Side-chain replacements in a minibinder against a DUF4489 domain-containing protein from Clostridia

Target sequence: MAVRKICVQEITTLNRTETFTVTCTTPSFTPIGLGSPSEANAVLYNAAFTVSPVPTISFSYDVQFKYAFLQNGGTFEEFCDVLSNSGALTFNTGVTSCDCQDAFSITSSIAIDPAAITTTQDPNTVSGPVTVSFTLNNLCAQTIICVEDTICP

Starting binder sequence: PTPAEELEQLFQDVLDLYQEGAVTDEDVDEFVAEQYEILQGDPDLMQLYMRLYRELHRAMRRFRVENGQ

The two are predicted to dock like this:
């Protein structure tokens, strides 16, 4: 009776979400609150995944806040932009190598909750929490496991 | 024209209409909200949108000040 070996490789999807504060110093005007509508805009770009030395997503992002200020007894609005930022997030995936990915892809998004945006005076800032989310599709588990065909009666 | 050139022209056209009194602040707000939704998923155009929106808003404010509004 010849014994056959069956070899398998696990494919998985990983998710990572992170929230961090972005702060913009307003150069000309003292913020008294948020502008309306469209209180903040954000864009995420250049997401890339590297495995070594630690599995890491690197990315870039821009944030644009719209804030209110007082001038001559009236309320006005202005923008505060935080451009060309970079970030990196590490994964505790148990992955030591991801060399088997033919259809690997990254889905990414960025969001700002307007209700959580705050303004300060002295120093003059507008800031808020920004949430980034990444989904890594079609990662390979590190190991090809080969077993003898004695476990499938 | 490229999608970037088209977006630049749209923002200029809206500014021109605003300065002619043909559209209101509320019309401009609606326009910018629509563009934000349309541009989701295109980071290059979204970056351009953020610049154009800031410039449009500042141009509208200058126009109102210069015309006693």
């Amino acid at each position: 009776m010849a014994v056959r070996k069956i070899c398998v490789q696990e494919i998985t999807t990983l998710n990572r979400t992170e929230t961090f504060t972005v702060t913009c110093t307003t150069p000309s005007f003292t913020p008294i609150g948020l502008g309306s509508p469209s209180e903040a805009n954000a864009v995420l770009y250049n997401a890339a995944f590297t495995v070594s030395p630690v599995p890491t997503i690197s990315f870039s992002y821009d944030v644009q806040f719209k804030y209110a200020f007082l001038q001559n007894g009236g309320t006005f609005e202005e923008f505060c932009d935080v451009l060309s930022n970079s970030g990196a997030l590490t994964f505790n995936t148990g992955v030591t190598s991801c060399d088997c990915q033919d259809a690997f892809s990254i889905t990414s998004s960025i969001a700002i909750d307007p209700a959580a945006i705050t303004t300060t005076q002295d120093p003059n800032t507008v800031s808020g929490p920004v949430t980034v989310s990444f989904t890594l599709n079609n990662l390979c588990a590190q190991t090809i496991i080969c077993v003898e065909d004695t476990i499938c009666p | 024209p490229t999608p970037a050139e088209e977006l630049e022209q749209l923002f200029q056209d809206v500014l021109d209409l605003y300065q002619e009194g043909a559209v209101t602040d509320e019309d401009v707000d609606e326009f910018v909200a629509e563009q934000y939704e349309i541009l989701q998923g295109d980071p290059d155009l979204m970056q351009l949108y953020m610049r154009l929106y800031r410039e449009l808003h500042r141009a509208m404010r200058r126009f109102r000040v210069e015309n006693g509004q």

All structures here are computed, so every effect on binding is a prediction and not a measurement.

1. This design combines Tyr36Phe and Arg58Phe. The binder's Tyr36, in helix 2, rests against target Asn41, while Arg58, in helix 3, forms a salt bridge with target Glu78. The pair is predicted to be severely damaging, and the starting sequence stays. No reliable binding mode emerges. Losing the charge pair is a plausible cause, but its effect cannot be separated from that of removing the tyrosine hydroxyl.

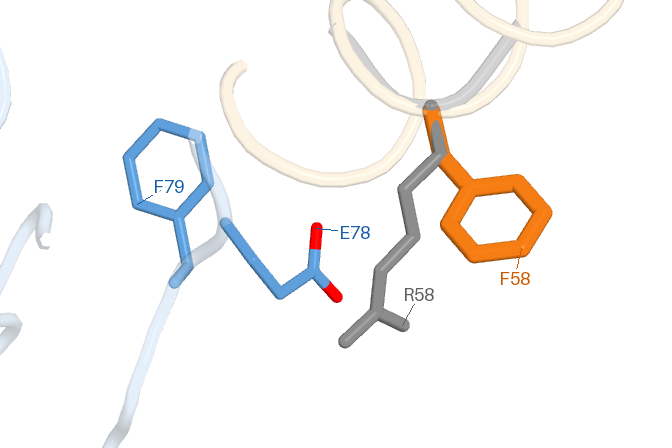
Arg58Phe overlaid on the earlier design's pose near target Glu78 and Phe79, with the old side chain gray, the new one orange and target residues blue. These views use one predicted model apiece and draw its polar contacts as dashes; the text goes by what most predictions agree on, which may be fewer bonds.

2. Gln47Asn shortens a helix 3 side chain that lies against target Tyr45 and hydrogen bonds to target Asp62. The design ranks far lower than the start. Asn47 keeps the hydrogen bond but loses Tyr45, and binder Tyr53 picks up a hydrogen bond to the backbone of target Pro37. Glutamine's extra methylene probably lets it reach the acid while also covering the aromatic ring.

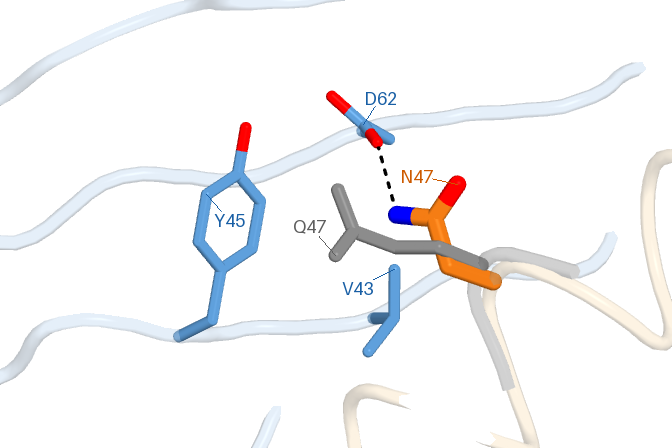
Gln47Asn with target Val43, Tyr45 and Asp62.

3. Tyr53His and Arg61Leu both alter helix 3. Tyr53 hydrogen bonds to target Lys66 and leans on target Phe79; Arg61 meets the target through packing at Phe76, a hydrogen bond to the Glu77 backbone and a salt bridge with Glu78. Together the replacements are expected to reduce affinity. His53 and Leu61 still touch their respective phenylalanines, but the polar interactions disappear, which suggests that packing alone is insufficient at one or both positions.

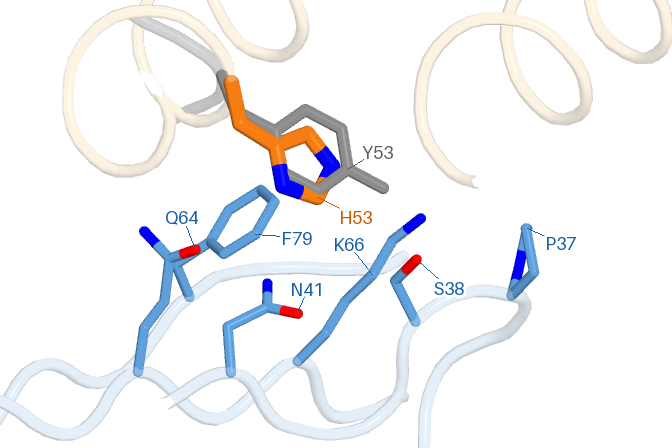
Tyr53His among target residues including Lys66 and Phe79.

4. Next come Pro43Val and Arg54Trp. Pro43, early in helix 3, contacts target Tyr45, and Arg54 lies along target Phe79 while pairing with target Asp81. This design ranks far below the start, and its position on the target is too uncertain to read contacts from. The indole may be too bulky, or the proline may help define the beginning of the helix.

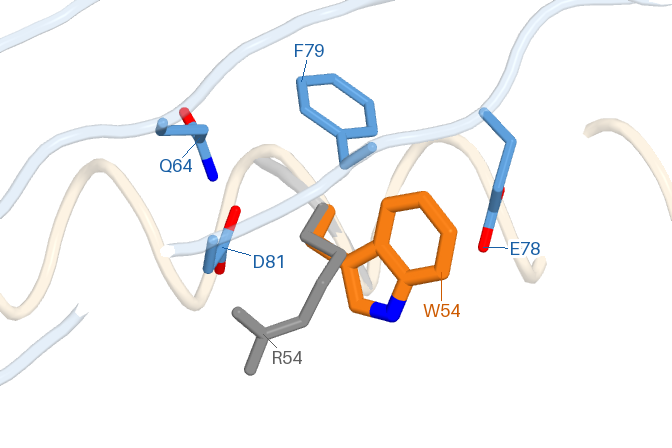
Arg54Trp overlaid on the earlier design's pose, with target Gln64, Glu78, Phe79 and Asp81.

5. Tyr53Arg and His57Arg put arginines on successive helical turns. Both original rings touch target Phe79, with Tyr53 also bonding to target Lys66 and His57 resting on target Glu77. A large loss of affinity is expected, and the binder finds no convincing placement. Flexible cations may be poor substitutes for rings around Phe79, and Arg53 could also be repelled by the nearby lysine.

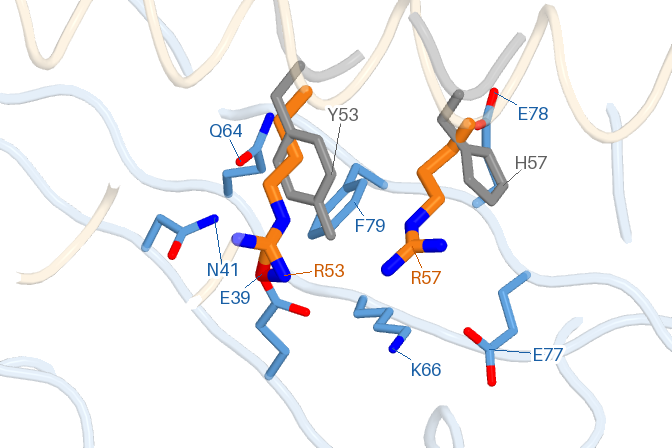
Tyr53Arg and His57Arg near target Lys66, Glu77 and Phe79.

6. Met50Phe is paired with Arg58Asn. Met50, in helix 3, nestles among target Asn41, Val43, Asp62, Val63 and Gln64 and makes a backbone hydrogen bond to Gln64; Arg58 pairs with target Glu78. The combination is predicted to be highly damaging, leaving no well-defined complex. A rigid ring may not fit where methionine can bend, though asparagine's inability to form a salt bridge could matter as much.

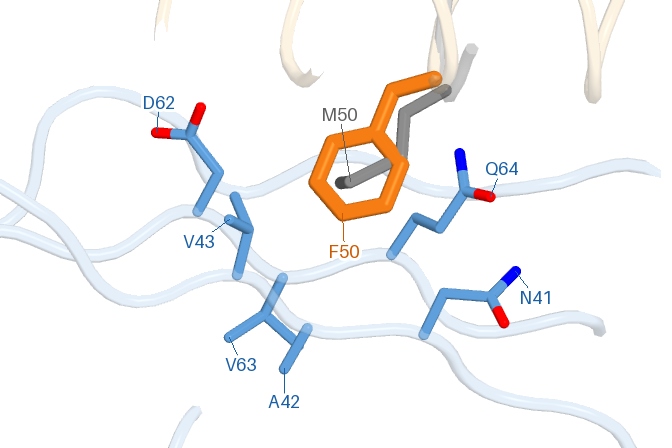
Met50Phe with target Asn41, Val43, Asp62, Val63 and Gln64.

7. Met46Gln changes a helix 3 residue that touches target Val43, and Arg54Leu changes the partner of target Phe79 and Asp81. The design ranks much lower, so the start remains the best design so far. Without a dependable model of the complex, the cause is open: glutamine makes a hydrophobic contact more polar, and leucine alters both shape and charge at position 54.

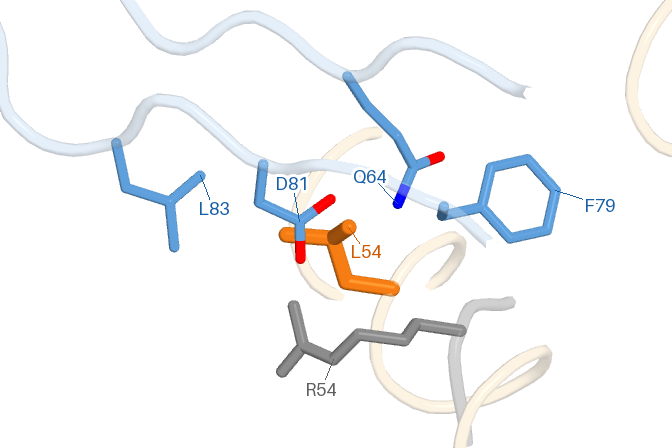
Arg54Leu with target Gln64, Phe79, Asp81 and Leu83.

8. Tyr49Trp enlarges a helix 3 aromatic that only grazes target Asn41. The replacement is predicted to be advantageous, and this becomes the best design so far. Trp49 now sits properly against Asn41. The larger indole probably spans a gap that tyrosine leaves, offering a broad, flat surface to the target's amide. Because nothing else is replaced, the gain can be assigned to this position.

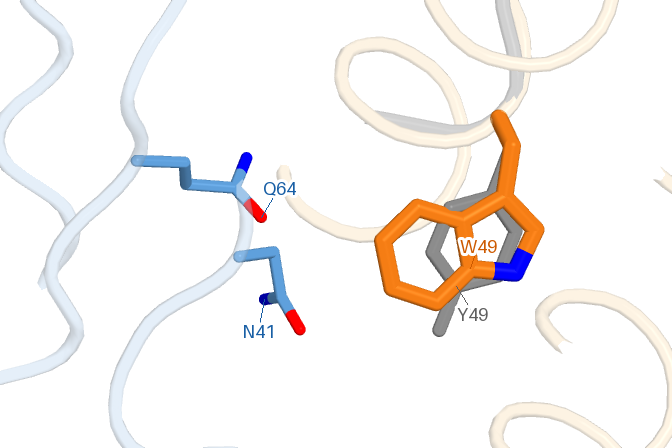
Tyr49Trp beside target Asn41 and Gln64.

9. With Trp49 in place, Tyr53Asp swaps out a ring that contacts target Ser38 and Phe79 and hydrogen bonds to target Lys66. It is expected to reduce affinity sharply and is not kept. Asp53 retains only Phe79, and binder His57 comes away from target Glu77. An acid near a lysine might look attractive, but aspartate is probably too short to reach where the tyrosine hydroxyl does.

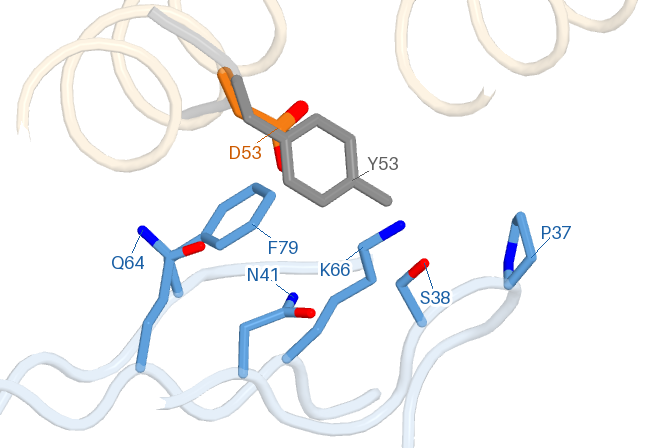
Tyr53Asp near target Ser38, Lys66 and Phe79.

10. Tyr36Lys and Glu55Asp are made together. Tyr36 lies against target Asn41, whereas Glu55, in helix 3, has no persistent contact with the target. The design ranks higher, and both replacements are carried forward. Lys36 hydrogen bonds to Asn41, while Asp55 stays out of the interface. A flexible donor meeting the asparagine is the more obvious explanation, but neither replacement is tested alone.

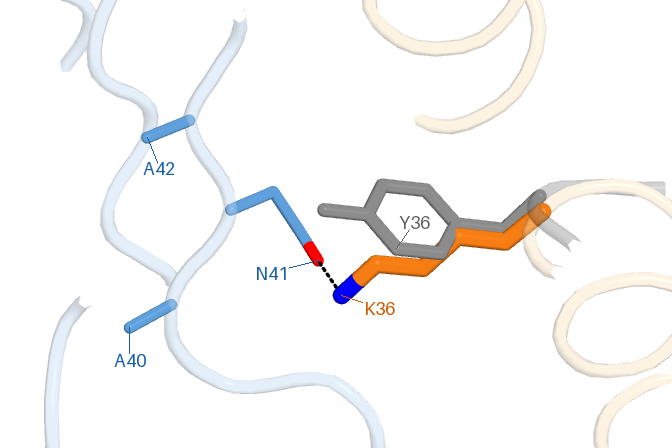
Tyr36Lys with target Ala40, Asn41 and Ala42.

11. Trp49Asn and Tyr53Gln turn aromatics into amides. Trp49 covers target Asn41; Tyr53 here touches target Ser38 and Phe79 and hydrogen bonds to target Lys66 and the Pro37 backbone. The pair is predicted to be damaging. Asn49 has no stable partner, Gln53 bonds to Asn41 instead, and binder His57 loses target Glu77. New contacts form from binder Lys36, Arg61 and Val65 to the target's Ala40 backbone, Phe69 and Phe76, respectively, but apparently do not make up for the rings.

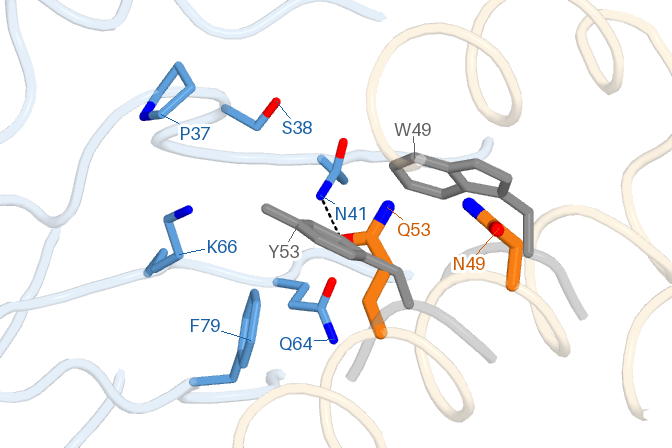
Trp49Asn and Tyr53Gln near target Asn41, Lys66 and Phe79.

12. Pro43Ile accompanies Tyr53Asp, replacing the proline against target Tyr45 and the tyrosine that reaches target Pro37, Ser38, Lys66 and Phe79. The result ranks lower than the best design so far. Ile43 touches target Val43 as well as Tyr45, but Asp53 keeps only Phe79. Binder Gln47 also loses Tyr45, and binder Met50 loses target Asp62 and Val63. The drop is smaller than in design 9, but the parent sequences differ, so compensation by Ile43 is only a possibility.

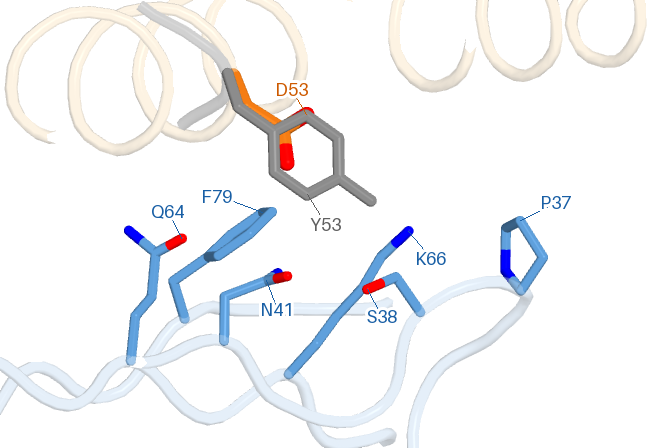
Tyr53Asp among target residues including Pro37, Ser38, Lys66 and Phe79.

13. Met50Glu puts a charge on the residue that fits against target Val43, Asp62, Val63 and Gln64. On its own, it is expected to reduce affinity greatly, and no trustworthy bound arrangement remains. The likely problem is that a carboxylate would have to shed water beside hydrophobic Val43 while approaching the like charge of Asp62. Methionine avoids both costs.

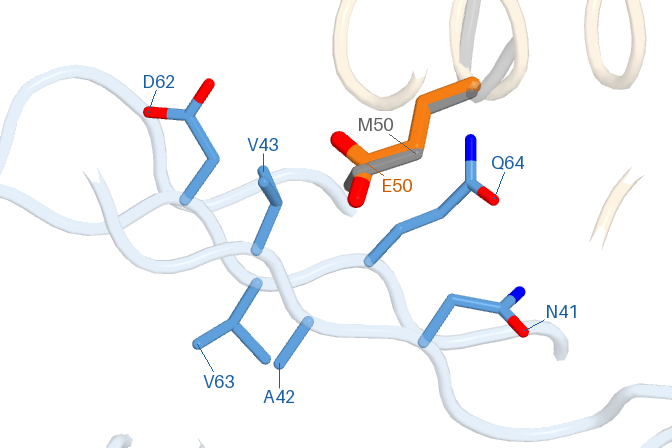
Met50Glu overlaid on the earlier design's pose near target Val43, Asp62, Val63 and Gln64.

14. Gln47Asn is now combined with Arg58Val. Gln47 engages target Tyr45 and Asp62, and Arg58 pairs with target Glu78. This design falls far down the ranking. Asn47 again holds Asp62 without Tyr45, and Val58 makes no lasting contact. Binder Met50 gains target Ala42, while binder His57 shifts its hydrogen bond to the backbone of target Glu77. Since Gln47Asn alone is very damaging in design 2, the added cost of losing the salt bridge is unclear.

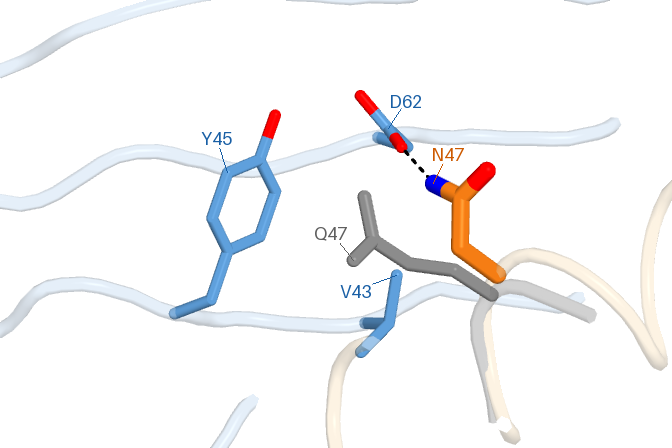
Gln47Asn beside target Val43, Tyr45 and Asp62.

15. Leu39Val changes a helix 2 residue with no consistent target contact, and Arg54Ile replaces the arginine that meets target Phe79 and Asp81. The pair is expected to enhance affinity and becomes part of the best design so far. Ile54 fits against target Gln64 and Phe79, and Val39 remains uninvolved. The Asp81 salt bridge goes, as does a hydrogen bond from binder His57 to target Glu77. Compact hydrophobic packing may outweigh these losses, although Val39 could contribute indirectly. The contrast with leucine in design 7 could reflect isoleucine's different branching or that design's Met46Gln.

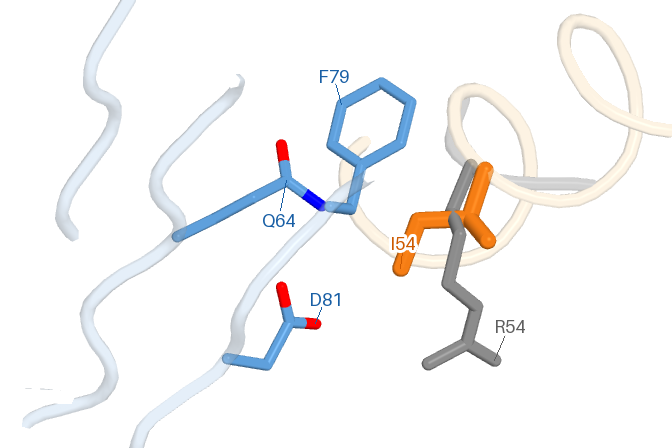
Arg54Ile with target Gln64, Phe79 and Asp81.

16. Trp49His shrinks the ring against target Asn41, and Arg61Lys changes the residue that contacts target Phe76, the Glu77 backbone and Glu78. The design ranks lower, and neither replacement is kept. His49 no longer holds Asn41, although binder Lys36 and Met46 now pack there. Lys61 preserves the hydrogen bond and salt bridge but loses Phe76. Each replacement removes a broad, flat group, so reduced packing at either site could explain the result.

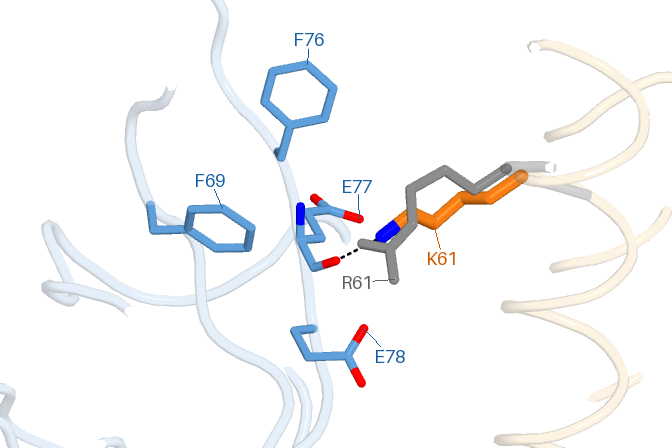
Arg61Lys with target Phe69, Phe76, Glu77 and Glu78.

The best design overall is design 15, which carries Tyr36Lys, Leu39Val, Tyr49Trp, Arg54Ile and Glu55Asp. It ranks far higher than the start, and its interface is predicted with confidence.

Final binder sequence: PTPAEELEQLFQDVLDLYQEGAVTDEDVDEFVAEQKEIVQGDPDLMQLWMRLYIDLHRAMRRFRVENGQ

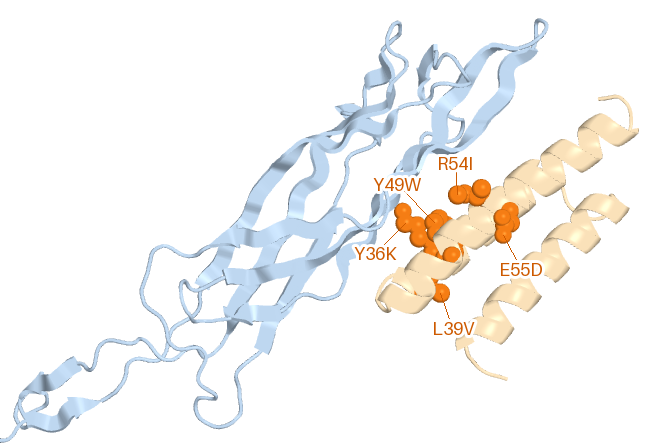
The whole final complex, with the target pale blue, the binder pale orange and the side chains that differ from the start as orange spheres.

For this target, the predictions favor a binder that lays helix 3 across the target's strands. Toward one end, binder Pro43 and Met46 cover target Tyr45 and Val43, and Gln47 is long enough to reach both Tyr45 and Asp62. In the middle, the preference is for flexible, uncharged Met50 against target Val43, Asp62 and Gln64, and a large aromatic, Trp49, against target Asn41. Binder Tyr53 supplies a ring for target Phe79 and hydrogen bonds to target Glu39 and Lys66. Positions 47, 49, 50 and 53 have the clearest support, because each is tested by a single replacement.

The evidence elsewhere comes from paired replacements and is less certain. It favors a hydrogen bond donor at binder position 36 for target Asn41, compact isoleucine at 54 for target Gln64 and Phe79, and histidine at 57 for target Glu77 and Phe79. Arginines at 58 and 61 pair with target Glu78, and the latter also covers target Phe76.

The predictions argue against an acid at binder position 50 or 53 and against shortening Gln47. More tentatively, they disfavor small side chains at 49, bulky rings at 50 or 54, and giving up Arg58 or Arg61. The salt bridge to target Asp81, by contrast, appears dispensable when a suitably shaped hydrophobic residue takes the arginine's place.